Mutating an antibody Fv against a helix-turn-helix protein

The target was a helix-turn-helix type 11 domain-containing protein from Gammaproteobacteria, possibly a single domain of it: MGNHAWVERDDLMIFFLCKFGVENSPLSKQEIADKIGVSLGSVSYRIGNFNAINGVGSATNFAKLSLKVHEQYSNFSIQKLKAIAFT

The starting design was an antibody Fv: VH: EVQLVESGGGLVQPGGSLRLSCVASGFTFSSYYMNWVRQAPGKGLEWLSYISSDGSTTYYADSVKGRFTISRDNAKNSMYLQMNSLRAEDTAVYYCVRSNSGARIGPSPGNLDSWGQGTLVTVSS VL: DIVMTQSPLSLPVTPGEPASISCRSSQSVDVNGISMLDWYLQKPGQSPQLLIYLNDFRASGVPDRFSGSGSGTDFTLKISRVEAEDVGVYYCMQRLRGATFGQGTRLEIK

Residues are numbered sequentially along each chain, without an antibody numbering scheme. Binder residues carry VH or VL, and unprefixed residues belong to the target. All structures were computed, and every effect on binding came from a model's assessment of the predicted interface, not from measurement.

The site ran from A52 to N75. It included a helical stretch bearing I53 and N54, a loop bearing T60, N61 and F62, a helix presenting K64, L67, K68, H70, E71 and Q72, and then S74 and N75 in another loop. CDR-L1 lay over F62 and L67, CDR-L2 faced the lysines, CDR-H3 reached from I53 to E71, and CDR-H1 met N75. Each step altered the best design so far, called the template.

Step 1 combined VH Y32F in CDR-H1 with VL F57E in CDR-L2. The tyrosine had packed against N75 and hydrogen-bonded to it, while the phenylalanine had rested on K64 and K68. Predicted affinity rose, and the double mutant became the template. VH F32 kept the packing without the hydrogen bond. VL E57 still lay along the lysines but now also formed salt bridges with them. A carboxylate suits such a positive patch, making it the likelier source of the gain, although this step could not separate the mutations.

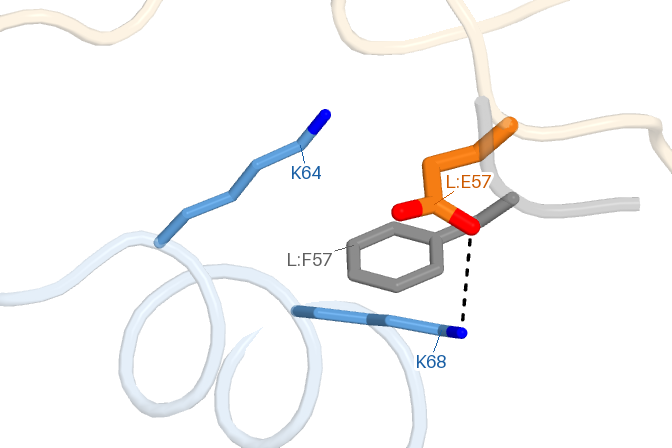
VL F57E beside K64 and K68, with the old side chain in gray, the new one in orange and target residues in blue. The close-ups each come from a single predicted structure, whose polar contacts are dashed; the text goes by what most predictions agree on, which may be fewer bonds.

Step 2 made VH A103P in CDR-H3, where the alanine had only grazed I53. Predicted binding was improved, and the proline was carried forward. It packed against L67, as VL I34 now did again, while VH N111 gave up its hydrogen bond to E71. Proline offers a nonpolar ring and restricts the backbone, so it may have both covered the leucine and steadied the loop.

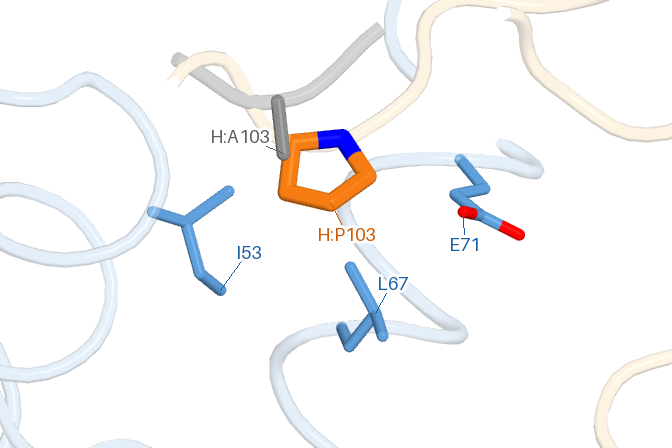
VH A103P with target residues I53, L67 and E71.

Step 3 tested VL N32A in CDR-L1. The asparagine had hydrogen-bonded to the backbone of T60 and leaned on N61 and F62. Predicted binding was essentially unchanged, so the template stayed. Alanine lost the hydrogen bond but preserved the packing. That bond was probably worth little, as is common where water can serve as an alternative partner.

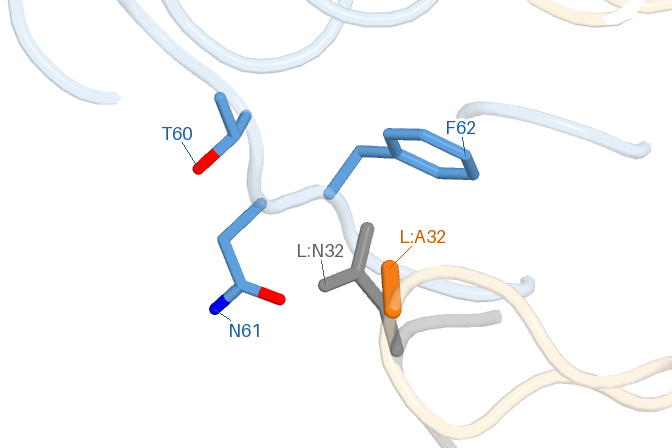
VL N32A near T60, N61 and F62.

Step 4 introduced VH G106L at a CDR-H3 position that had no consistent contact with the target. Predicted affinity rose, and the leucine joined the template. It made no consistent contact either. Elsewhere, VH I105 gained a backbone-to-backbone hydrogen bond with I53, VL Y53 and VL L54 settled against K68, and VL N32 left N61. The benefit therefore seems indirect, perhaps because replacing a flexible glycine favored a loop shape that fitted the site.

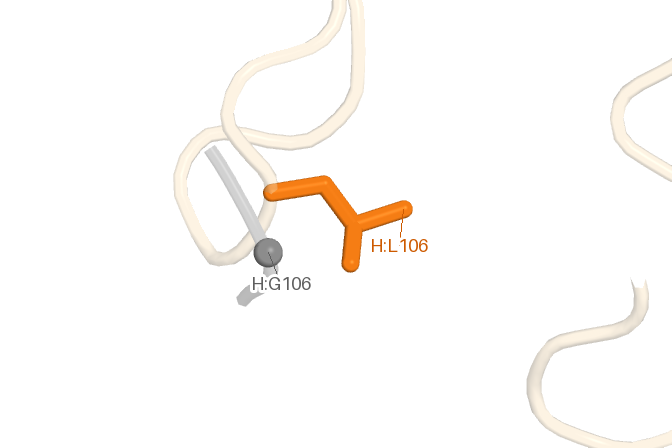
VH G106L, with no target residue near enough to be drawn.

Step 5 paired VH S101N in CDR-H3 with VL L54S in CDR-L2. The serine had brushed H70, E71 and S74. The leucine had packed against L67, K68 and E71, with a backbone hydrogen bond to K64. Predicted affinity fell sharply, and neither mutation was kept. VH N101 touched S74, while VL S54 retained only the backbone bond. VL M36 also left L67, VL Y53 left K68, and VL E57 lost its salt bridge to K64. Removing the leucine's bulk plausibly loosened the whole patch, though the asparagine could have contributed.

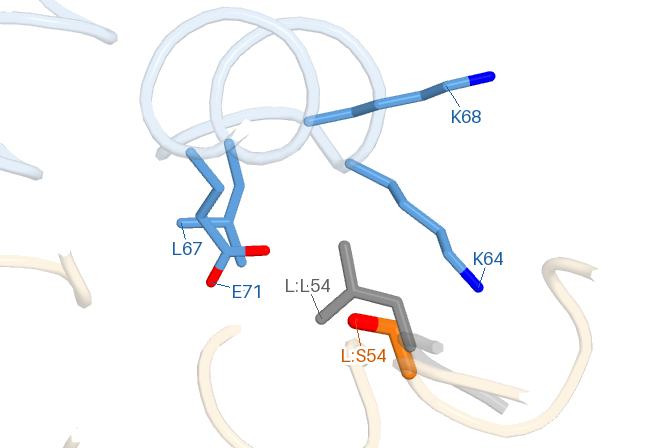
VL L54S with K64, L67, K68 and E71.

Step 6 was VH P103G, replacing the proline that rested on L67. Predicted binding was greatly reduced, and the proline stayed. Glycine merely skimmed I53 and H70. The neighboring VH G102 lost a backbone hydrogen bond to H70, and VL Y53 traded its packing on K68 for a hydrogen bond to Q72. Glycine supplies neither a nonpolar side chain nor rigidity, and both losses may have mattered.

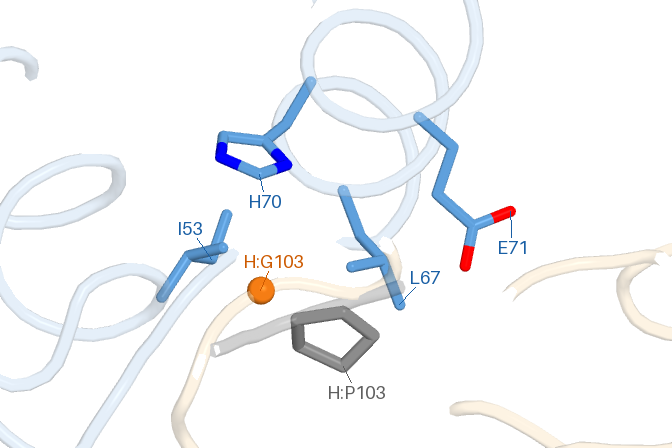
VH P103G among I53, L67, H70 and E71.

Step 7 made VL E57Q, at the glutamate that packed against and formed salt bridges with K64 and K68. Predicted affinity fell, so the glutamate was retained. Glutamine packed against K68 and hydrogen-bonded to it, but no longer engaged K64. Because these side chains are nearly the same size and shape, the comparison points to the negative charge as the useful feature.

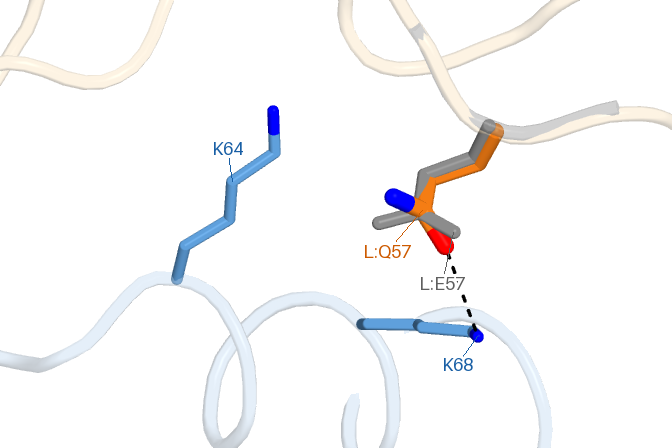
VL E57Q facing K64 and K68.

Step 8 returned to the proline over L67 with VH P103D. The result was a steep fall in predicted affinity, and the mutation was dropped. Aspartate touched F62 instead, while VH I105 and VL N32 lost their packing there and VH G102 lost its bond to H70. Hydrogen bonds from VH N111 to E71 and from VL Y53 to Q72 did not compensate. Like glycine, aspartate lacks proline's constraint, and it probably also put a charge in unsuitably nonpolar surroundings.

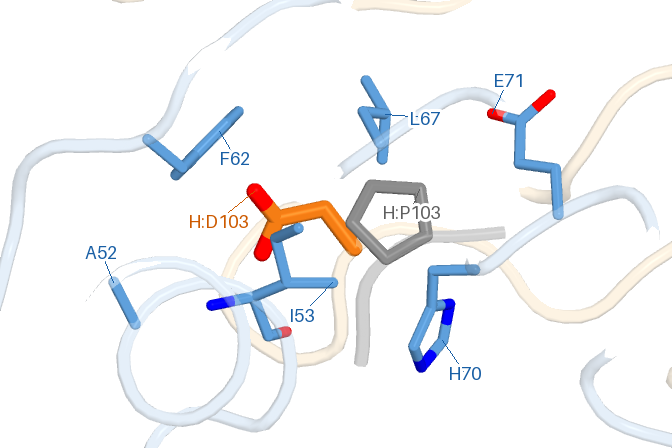
VH P103D with A52, I53, F62, L67, H70 and E71.

Step 9 tried VH S101Y, where the serine lay loosely near H70, E71 and S74. Predicted binding was about the same, and the template was left alone. Tyrosine reached S74 and N75, while VL M36 lost contact with L67. Such tolerance of a much larger residue suggests room at this position, and makes VL L54S the stronger suspect in step 5.

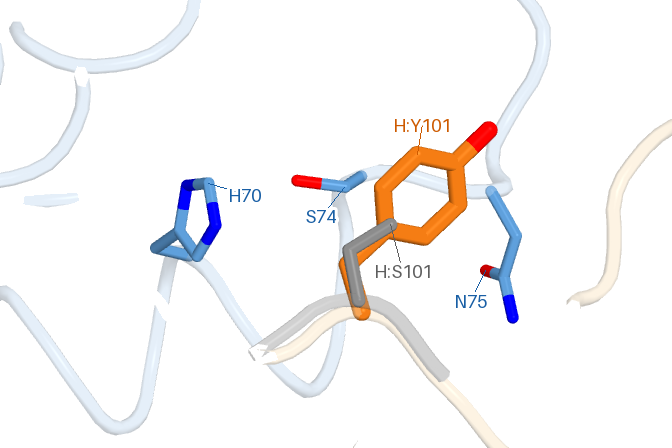
VH S101Y near H70, S74 and N75.

Step 10 combined VL L54Q with VL R95K in CDR-L3. The leucine had covered L67, K68 and E71, and the arginine had formed a salt bridge with E71. Predicted binding was much reduced, and both mutations were discarded. Glutamine kept the backbone bond and the L67 contact and added hydrogen bonds to K64 and E71, but the shorter lysine hardly reached E71. VL E57 lost its salt bridge to K64, and VL Y53 bonded to Q72. The new hydrogen bonds apparently could not replace the lost packing and ion pairs, though each mutation's share is unknown.

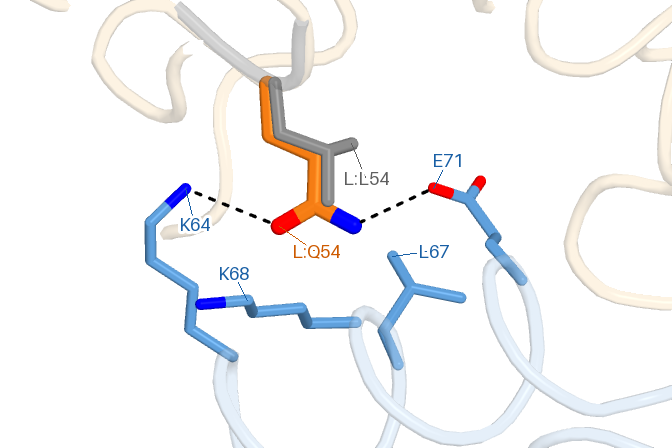
VL L54Q with K64, L67, K68 and E71.

Step 11 made VH S31A in CDR-H1, where the serine sat against N75. This left predicted binding effectively unchanged, and the serine remained. Alanine made the same contact, suggesting that the hydroxyl added little.

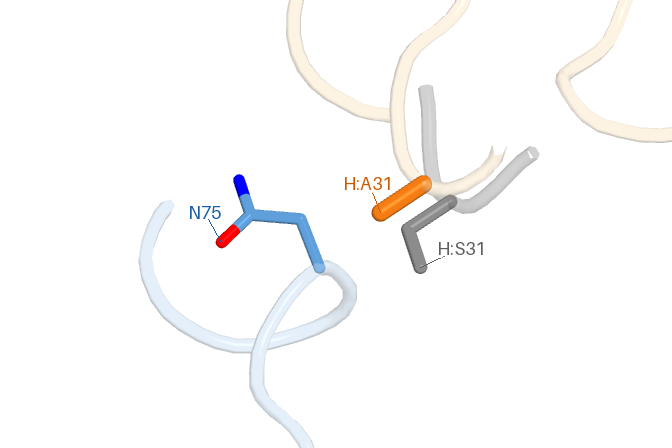
VH S31A next to N75.

Step 12 applied VH F32Y and VL E57F, reversing step 1 in the current template. The phenylalanine had touched N75, and the glutamate had paired with K64 and K68. Predicted affinity fell, so the reversal was not adopted. VH Y32 packed against N75 without recovering its hydrogen bond, and VL Y53 bonded to Q72. VL F57 lay on the lysines but could not form salt bridges. Together with step 7, this supports charge pairing as the explanation, while the separate effect of VH F32 remains unknown.

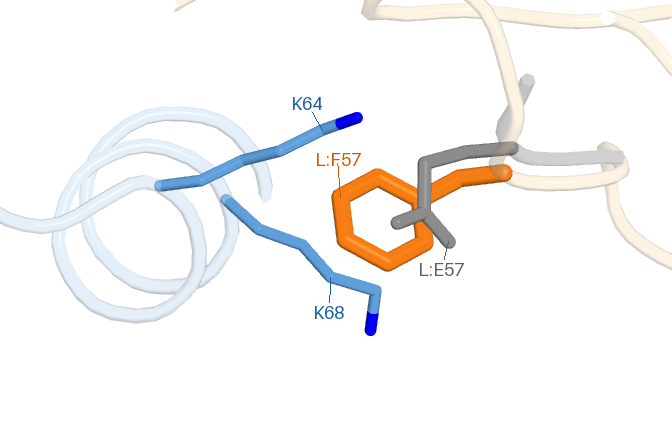
VL E57F beside K64 and K68.

Step 13 tested VH G102Y, at the CDR-H3 glycine whose backbone hydrogen-bonded to H70. Predicted affinity fell a long way, and the glycine was kept. Tyrosine lost that bond and only grazed I53 and H70. VH I105 lost its backbone bond to I53 and VL N32 left F62, although VH N111 bonded to E71. The loop may need glycine's small size or its unusual backbone angles to lie close to the target.

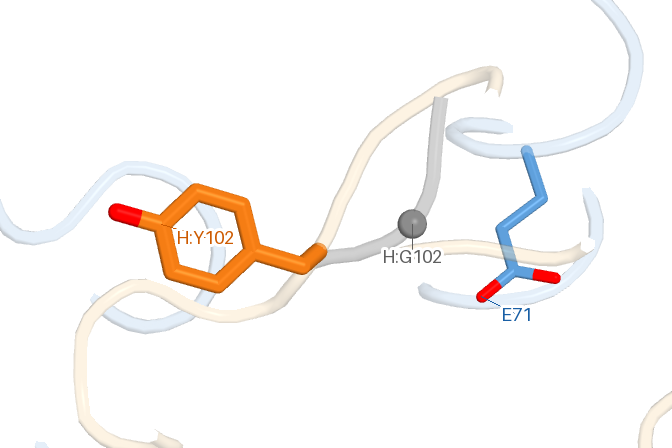
VH G102Y with target residue E71.

Step 14 paired VH S101E with VL Y53F, a framework mutation. The serine had lightly touched H70, E71 and S74, and the tyrosine had packed against K68. There was no clear change in predicted binding, so the template stood. VH E101 packed against H70 and S74, and VL F53 against K68 and Q72. Unless opposing effects cancelled, VH position 101 was again permissive and the tyrosine hydroxyl was dispensable.

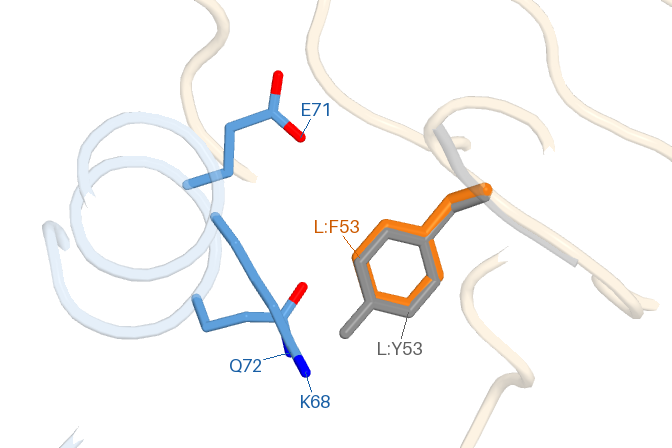
VL Y53F with K68, E71 and Q72.

Step 15 made VL I34F in CDR-L1, where isoleucine nestled against F62, K64 and L67. Predicted binding was reduced, and the isoleucine stayed. Phenylalanine kept those contacts and added A63, while VL N32 shifted from F62 to N61. The contacts alone do not explain the decline, though the larger ring may have crowded its neighbors.

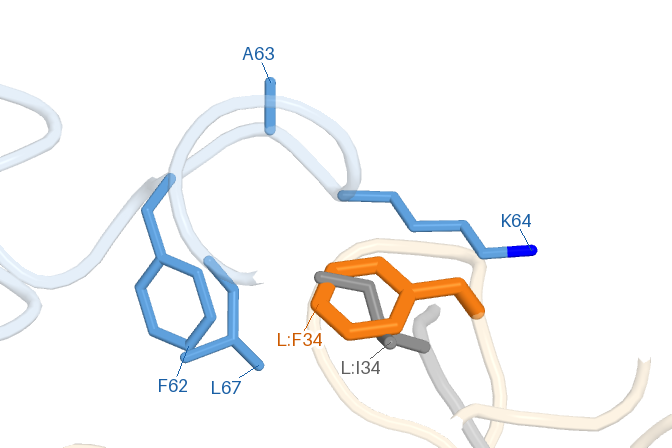
VL I34F against F62, A63, K64 and L67.

Step 16 combined VH G102I and VH P103A, replacing the glycine bonded to H70 and the proline resting on L67. Predicted affinity fell heavily, and the template was retained. Both contacts vanished, and VH I102 only skimmed the target. VH A103 packed against I53 and formed a backbone bond with it, while VH I105 lost its own bond to I53 and touched T60. VH R104 lost its packing on N54 and VH S31 left N75, despite added hydrogen bonds to E71 and Q72. The loop seems to have shifted, and steps 2 and 13 suggest that both mutations contributed.

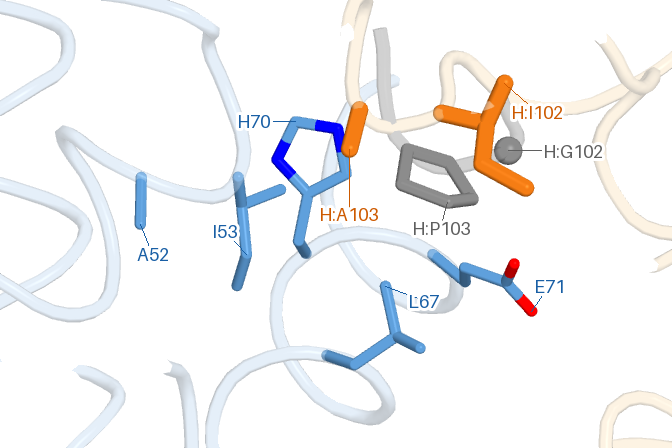
VH G102I and VH P103A with A52, I53, L67, H70 and E71.

The best design overall was the template from step 4, carrying VH Y32F, VH A103P, VH G106L and VL F57E: VH: EVQLVESGGGLVQPGGSLRLSCVASGFTFSSFYMNWVRQAPGKGLEWLSYISSDGSTTYYADSVKGRFTISRDNAKNSMYLQMNSLRAEDTAVYYCVRSNSGPRILPSPGNLDSWGQGTLVTVSS VL: DIVMTQSPLSLPVTPGEPASISCRSSQSVDVNGISMLDWYLQKPGQSPQLLIYLNDERASGVPDRFSGSGSGTDFTLKISRVEAEDVGVYYCMQRLRGATFGQGTRLEIK

Its interface was modelled with confidence, and its predicted binding was greatly improved over the start.

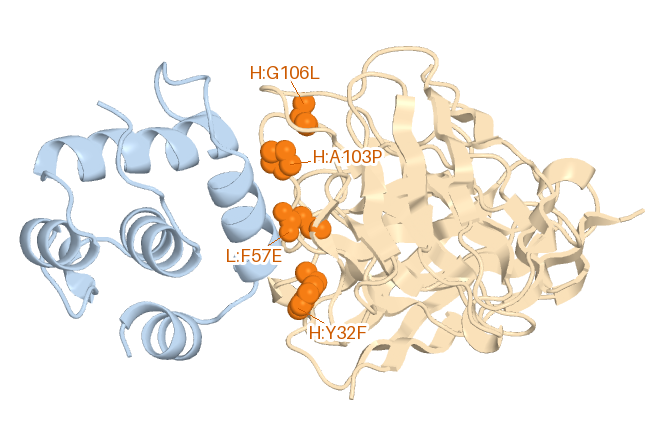
The whole final complex, with the target in pale blue, the binder in pale orange and side chains that differ from the start as orange spheres.

For this target, the predictions favor nonpolar cover over F62 and L67, supplied by VH P103, VH I105, VL I34, VL M36 and probably VL L54. They favor complementary charges around that patch: VL E57 against K64 and K68, with VL D56 at K64 and VL R95 at E71, although those last residues were never tested alone. They also favor a CDR-H3 shaped to make backbone hydrogen bonds with I53 and H70, with glycine at VH 102, proline at VH 103 and, apparently indirectly, leucine at VH 106.

The predictions argue against bulk at VH 102, glycine or aspartate at VH 103, phenylalanine at VL 34 and a neutral residue at VL 57. Less certainly, they disfavor a polar residue at VL 54 or lysine at VL 95. VH 31, VH 101, VL 32 and the hydroxyl of VL Y53 appeared tolerant of change. Extra side-chain hydrogen bonds did not rescue predicted affinity when packing, charge pairing or loop shape was lost.